Biochemist: The target is a bacterial DUF433 domain-containing protein: MQLEDAVWVDPGRMSGVPCFRGTRLPVQQLFDWIEDGVPLDEFLRDFQVDRRAATAVLRAGASAVCAAATRDPNCSADS

The starting nanobody, numbered sequentially rather than by an antibody scheme, is: QVQLQESGGGLVQAGGSLRLSCAASGRTRSLWLVGWFRKAPGKEREFVAAIDGFLGDIYYADSVKGRFAFSRDNAKNTVYLQMNSLKPEDTAVYYCVAADANDDDDDPFGDNAYWGQGTQVTVSS

Computed backbone of the complex, before any changes:
């Protein structure tokens, strides 16, 4: 699943924060709950999020860290 | 599934105060918008107040702004409506309402919203 299939952004929805596509659930909630020690499976169940959508967001986050840390915008966590 | 239980209604004289409570149980983590509507005899159901549970923004109807205060206790899954300077026009059944973040309907308080049973508030002159 591509990131654009998992996430949508609109200035009129949740003040423009990215949400899981088809919802008003900010993607930041995934990271916040994981940081608080909630297992991924519990998050997916409680928020009714498709595992592939959450995985796409997590991989995009890992790639962003890779790009920032190496100063290479093409760095990816997919390998 | 979510259950909402209101409490704190009653009879009060004009100028008085009441505090309504709404306790939520069940799968409450995905509730996005939680708030209050009221229904008076002979009138349409009216929005009163709500909070965006993810962003923290609080909204009030113009008719109650400055007199009613919304608050919540996340540890108890409970929201409150402090109603001050009550008027006879505030007499109504007050309903707690909650919308799920997975519902993308244009009206978040439509057919898929959860509603409590209601609590009667009566303000005498």
């Amino acid at each position: 699943m591509q990131l654009e299939d998992a996430v949508w952004v609109d200035p009129g929805r949740m003040s423009g924060v990215p949400c899981f596509r088809g919802t008003r659930l900010p993607v930041q909630q995934l990271f916040d709950w994981i940081e608080d020690g909630v297992p991924l499976d519990e998050f997916l169940r409680d928020f009714q999020v498709d595992r592939r959508a959450a995985t796409a967001v997590l991989r995009a986050g890992a790639s962003a860290v890779c790009a920032a840390a190496t100063r290479d915008p093409n760095c990816s966590a997919d390998s | 599934q979510v259950q909402l239980q209101e409490s704190g209604g009653g009879l009060v004289q004009a100028g008085g105060s009441l505090r309504l409570s709404c306790a939520a149980s069940g799968r409450t983590r995905s509730l996005w918008l939680v708030g209050w509507f009221r229904k008076a005899p002979g009138k349409e159901r009216e929005f009163v107040a709500a909070i965006d549970g993810f962003l923290g923004d609080i909204y009030y109807a113009d008719s109650v702004k400055g007199r009613f205060a919304f608050s919540r206790d996340n540890a108890k899954n409970t929201v409150y409506l402090q109603m001050n300077s009550l008027k006879p026009e505030d007499t109504a059944v007050y309903y707690c309402v909650a919308a799920d973040a997975n519902d993308d309907d244009d009206d978040p308080f439509g057919d898929n919203a959860y509603w409590g049973q209601g609590t009667q508030v009566t303000v005498s002159s």

Structural biologist: All structures and binding outcomes here are computational estimates, and none has been measured.

Biochemist: The first trial is F54L in CDR2, where phenylalanine packs against target M14, L25, P26, Q29 and F47. Which better describes the prediction, a stronger binder than the starting baseline or a weaker one?

Structural biologist: A weaker one, with no reliable pose. Leucine probably cannot cover this largely hydrophobic patch as the ring does.

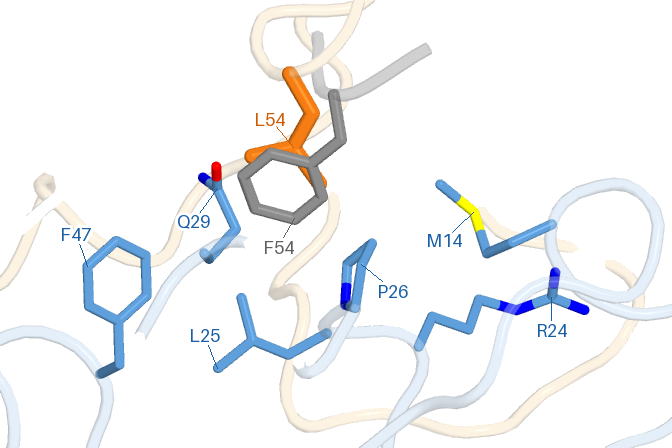
F54L beside target M14, L25, P26, Q29 and F47, with the old side chain gray, the new one orange and target residues blue. Only one of the repeated predictions is pictured each time, with dashes for its possible hydrogen bonds; the discussion ignores those that don't recur across predictions.

Biochemist: D103F changes a CDR3 residue whose backbone hydrogen-bonds to target R24. Is predicted binding stronger or weaker?

Structural biologist: Weaker, and the placement is uncertain. Aspartate's charge may suit the nearby arginine better than a bulky ring.

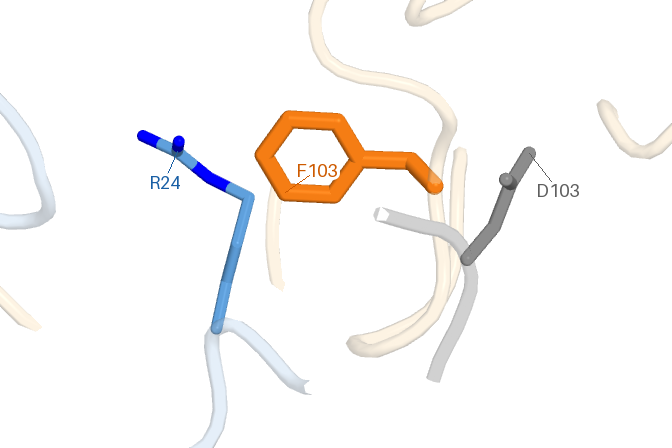
D103F beside target R24.

Biochemist: In CDR1, R27 hydrogen-bonds to target R45's backbone and lies against Q48. Is R27Y predicted to be favourable?

Structural biologist: No, unfavourable. No convincing complex emerges; tyrosine may lack the reach and charge this contact needs.

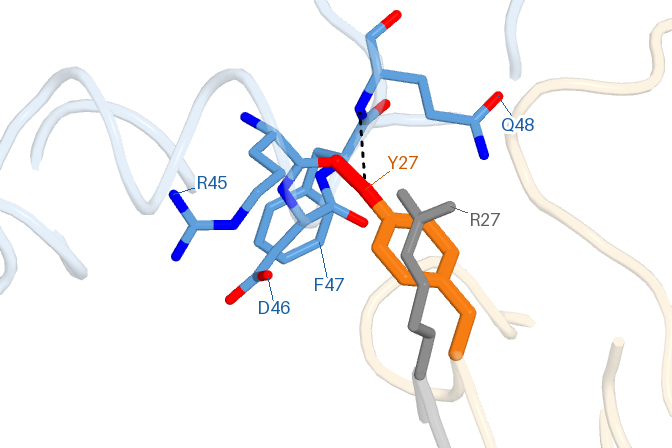
R27Y with target R45, D46, F47 and Q48.

Biochemist: S30, also in CDR1, rests on target F47. Does S30E model as a stronger binder or a weaker one?

Structural biologist: A weaker one, without a dependable pose. A larger, negative side chain probably fits poorly near target F47 and acidic D46.

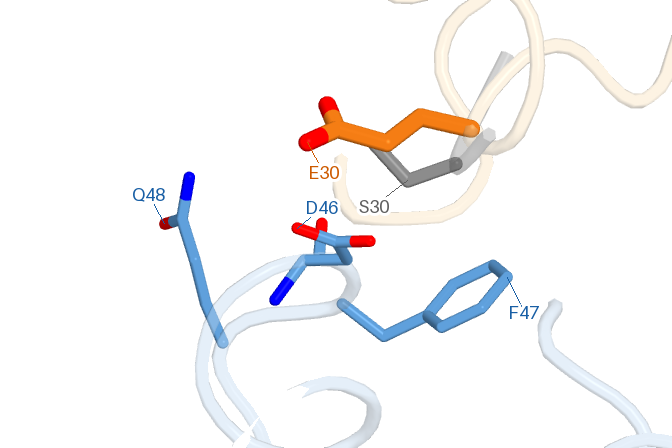
S30E with target D46, F47 and Q48.

Biochemist: Next come D57M and D105G. D57 in CDR2 grazes target S15, and D105's backbone in CDR3 hydrogen-bonds to target R24. Stronger or weaker in the prediction?

Structural biologist: Weaker, with the binding mode unresolved. Glycine might loosen the loop, but either change could be responsible.

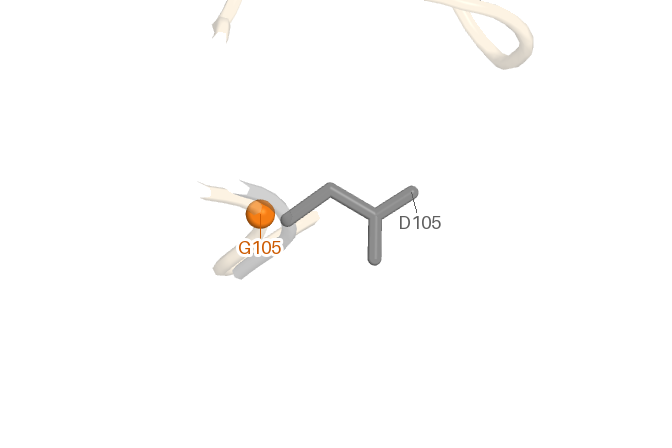
D105G, with no target residue near enough to draw.

Biochemist: A101 in CDR3 touches target L25 and makes a backbone-to-backbone hydrogen bond with R24. Is A101I expected to help?

Structural biologist: Yes, and it joins the baseline. Isoleucine contacts target R24, L25 and F47, probably filling space that alanine leaves empty, although its hydrogen bond and binder D105's disappear. Binder N102 moves its hydrogen bond from target F47's backbone to D46's, and binder R29 reaches target V38.

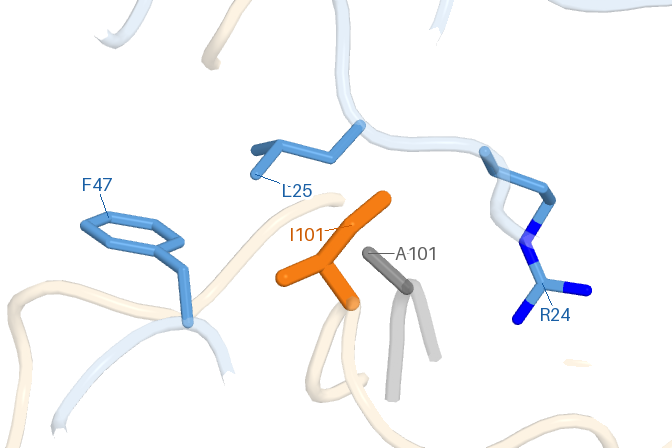
A101I with target R24, L25 and F47.

Biochemist: Now D52N with D105E. D52 in CDR2 brushes target M14, and D105 now only skims target R24. Is the modelled binder stronger or weaker than the baseline?

Structural biologist: Stronger, so both are kept. N52 still hardly meets the target, while E105 restores the backbone hydrogen bond to target R24. That may help, but the two changes cannot be separated.

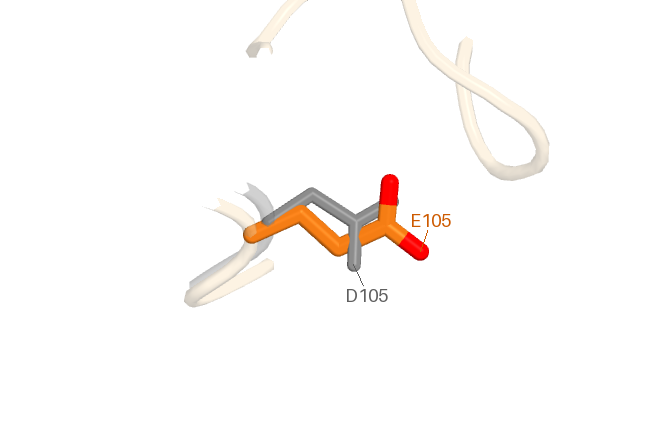
D105E, with no target residue within drawing range.

Biochemist: F54T comes with D104Y. F54 still covers its patch, and D104 in CDR3 scarcely contacts target R24. Which word fits predicted binding, stronger or weaker?

Structural biologist: Weaker. Y104 meets target T23, but T54 loses target L25 and F47, and binder R27 loses a salt bridge to target D46. Reduced coverage would fit the F54L result, though D104Y may contribute.

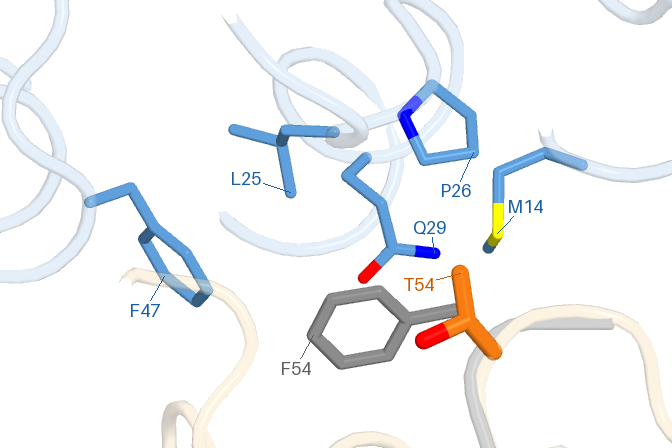
F54T with target M14, L25, P26, Q29 and F47.

Biochemist: R29 in CDR1 lies against target W33, V38 and F47 and forms salt bridges with E42 and D46. Do the predictions favour R29V?

Structural biologist: No, it is strongly unfavourable and has no trustworthy pose. Valine presumably lacks both the length to cover those hydrophobic residues and the charge to pair with the acids.

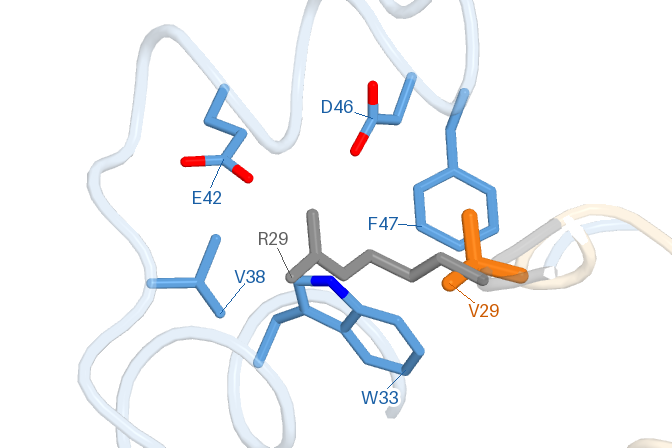
R29V with target W33, V38, E42, D46 and F47.

Biochemist: N102 in CDR3 hydrogen-bonds to target D46's backbone and touches F47 and Q48. Does N102Y give a stronger or a weaker predicted binder?

Structural biologist: A weaker one. Tyrosine contacts target T23 and Q48 and bonds to the backbones of F47 and Q48 instead. The pose shifts, and binder R27 and R29 each lose a salt bridge, so the new bonds seem to cost more than they bring.

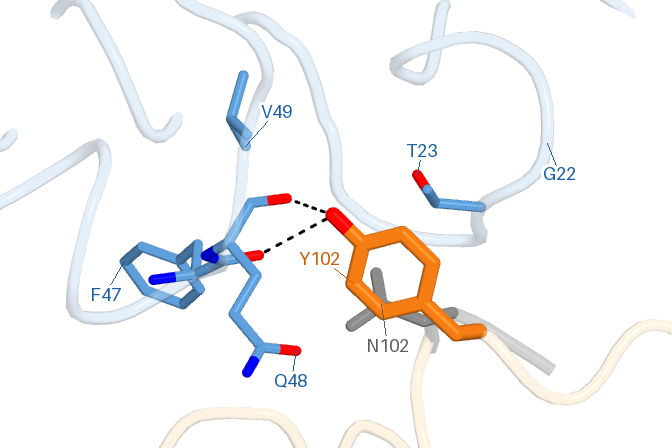
N102Y with target G22, T23, F47, Q48 and V49, the old binder overlaid on the new pose.

Biochemist: I101 sits against target R24, L25 and F47. With I101L, is computed binding stronger or weaker?

Structural biologist: Much weaker, with no settled placement. The residues are isomers, so shape probably matters: isoleucine branches nearer the backbone, which may fit the site or steady the loop.

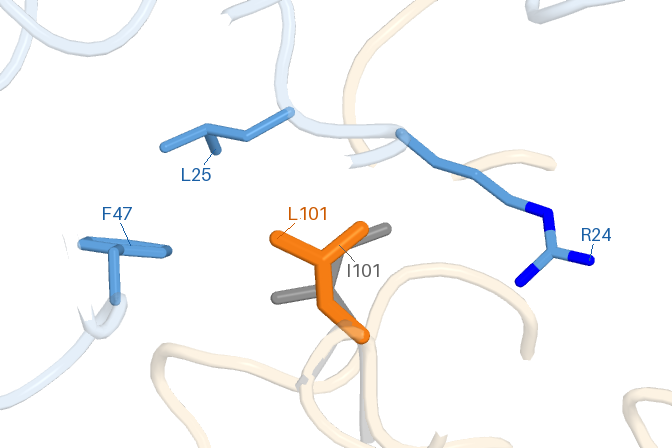
I101L with target R24, L25 and F47.

Biochemist: N102R replaces the asparagine bonded to target D46's backbone. Is that change predicted to be favourable?

Structural biologist: No, highly unfavourable. Arginine still touches target F47 and Q48 but loses the hydrogen bond, as tyrosine does. A short amide seems better placed for it.

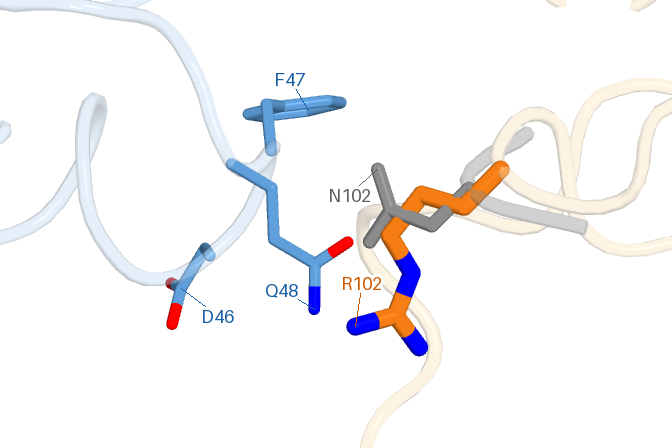
N102R with target D46, F47 and Q48.

Biochemist: G53 in CDR2 has no consistent target contact. Does G53L make a stronger or a weaker binder in the model?

Structural biologist: A stronger one, and it enters the baseline. Leucine makes no consistent contact either, and binder F54 loses target M14 and F47, so the contacts don't explain the gain. Replacing glycine might stiffen the loop.

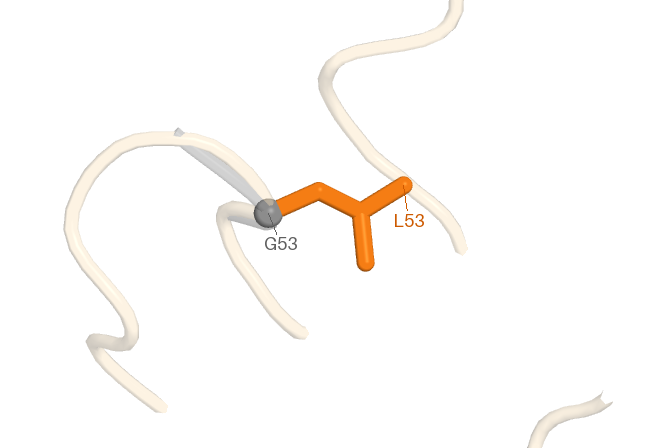
G53L, with no target residue close enough to show.

Biochemist: S30G removes the side chain resting on target F47. Stronger or weaker predicted binding?

Structural biologist: Weaker. Glycine only grazes that ring. Taken with S30E, this suggests a small, uncharged side chain fits best.

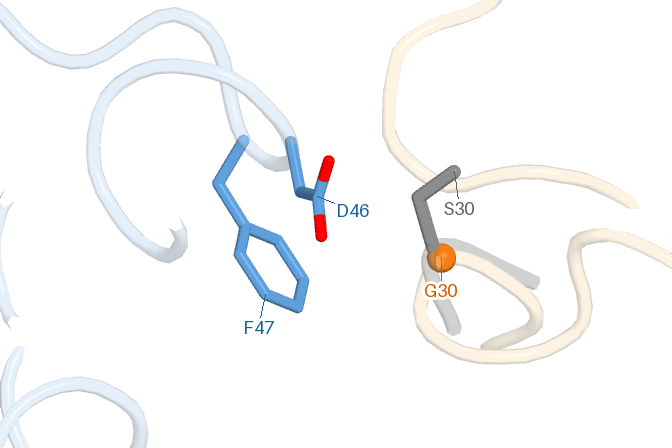
S30G with target D46 and F47.

Biochemist: W32Y is paired with I101A. W32 in CDR1 packs against target M14 and R24, and I101 against R24, L25 and F47. Is the pair expected to help?

Structural biologist: No, it is unfavourable. Y32 keeps both contacts, and both new residues hydrogen-bond to target R24. But A101 and binder N102 no longer pack against target F47. Undoing A101I plausibly contributes, though W32Y is not isolated.

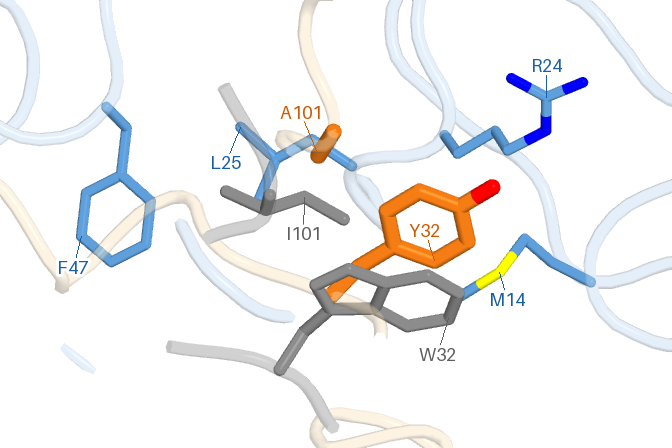
I101A and W32Y with target M14, R24, L25 and F47.

Biochemist: N102V and D103S change the residues bonded to target D46 and R24, respectively. A stronger predicted binder or a weaker one?

Structural biologist: A weaker one. S103 keeps its backbone bond, but V102 trades its contacts for target T23, and binder S30 and I101 leave target F47. Losing asparagine's bond is again a plausible cause, though D103S may share in it.

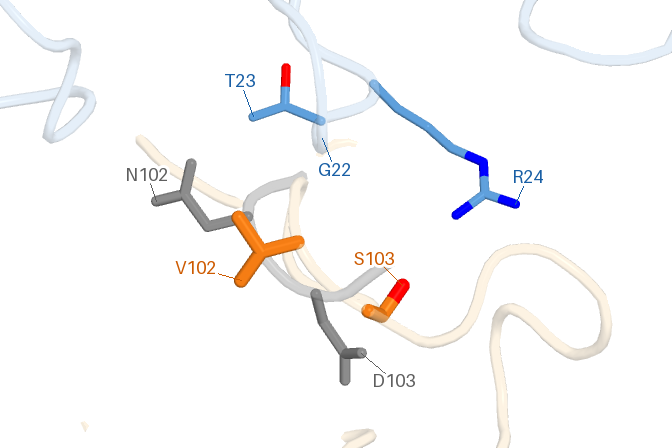
N102V and D103S with target G22, T23 and R24, the old binder superimposed on the new pose.

Biochemist: Now R29H and L55I. R29 bridges target E42 and D46 beside W33, V38 and F47, while L55 in CDR2 touches target M14 and V17. Is modelled binding stronger or weaker?

Structural biologist: Far weaker. I55 keeps both contacts, but H29 retains only target W33. As with valine, the missing reach and charge are the likelier cause, though L55I is not tested alone.

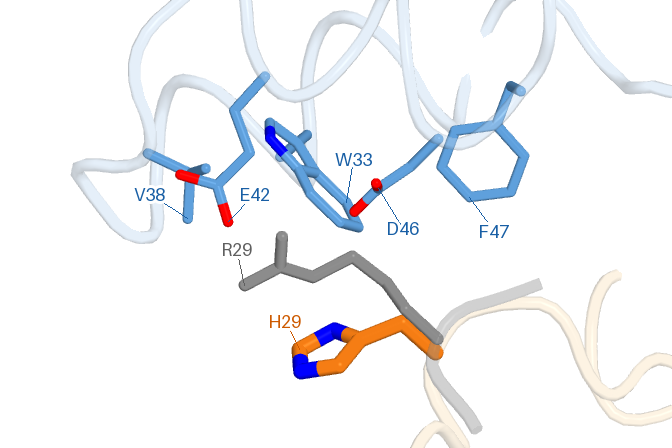
R29H with target W33, V38, E42, D46 and F47.

Biochemist: W32Y and I101Y alter the tryptophan against target M14 and R24 and the isoleucine against R24, L25 and F47. Is that favourable in the prediction?

Structural biologist: No, very unfavourable. Y101 keeps isoleucine's partners, but Y32 loses target M14 and only skims R24, and binder D103 loses its hydrogen bond. Since Y32 holds its contacts alongside A101, the bulkier Y101 may be crowding its neighbours.

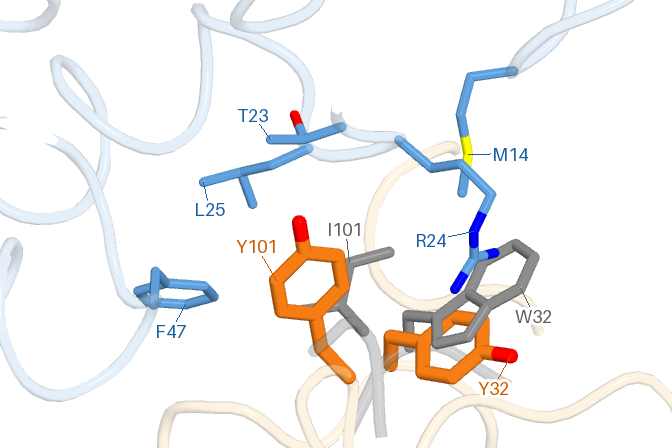
I101Y and W32Y with target M14, T23, R24, L25 and F47.

Biochemist: Which design is best overall?

Structural biologist: The one carrying D52N, G53L, A101I and D105E. It is predicted to bind far better than the start, with moderate confidence in its interface: QVQLQESGGGLVQAGGSLRLSCAASGRTRSLWLVGWFRKAPGKEREFVAAINLFLGDIYYADSVKGRFAFSRDNAKNTVYLQMNSLKPEDTAVYYCVAADINDDEDDPFGDNAYWGQGTQVTVSS

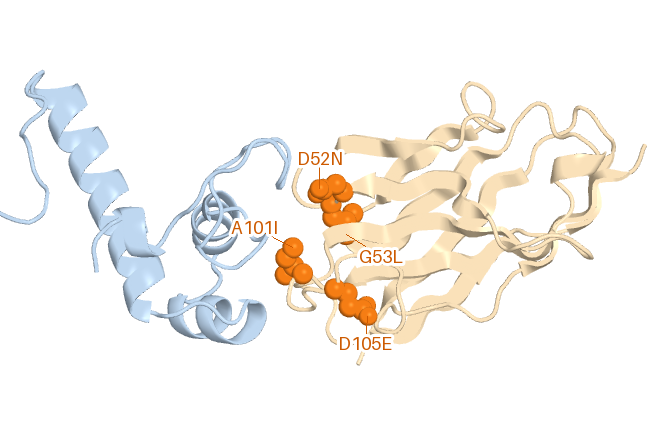
The final complex, with the target pale blue, the binder pale orange and side chains that differ from the start as orange spheres.

Biochemist: What does this target want from a binder?

Structural biologist: The predictions favour close packing around target L25 and F47, supported by polar contacts. On the binder, that means isoleucine at 101, a small serine at 30, and arginine at 29 to span the hydrophobic surface and pair with target E42 and D46. N102 supplies a short amide for target D46's backbone, and F54 a ring for target L25, P26 and Q29. W32 and L55 cover target M14, and the backbones of D103 and E105 bond to target R24, though the evidence for those side chains is thinner. Away from direct contact, leucine is favoured over glycine at 53.

The predictions argue against shortening R29, shrinking F54, swapping R27 or D103 for an aromatic, or replacing S30, I101 or N102 with the residues tried, even one as similar as leucine for isoleucine.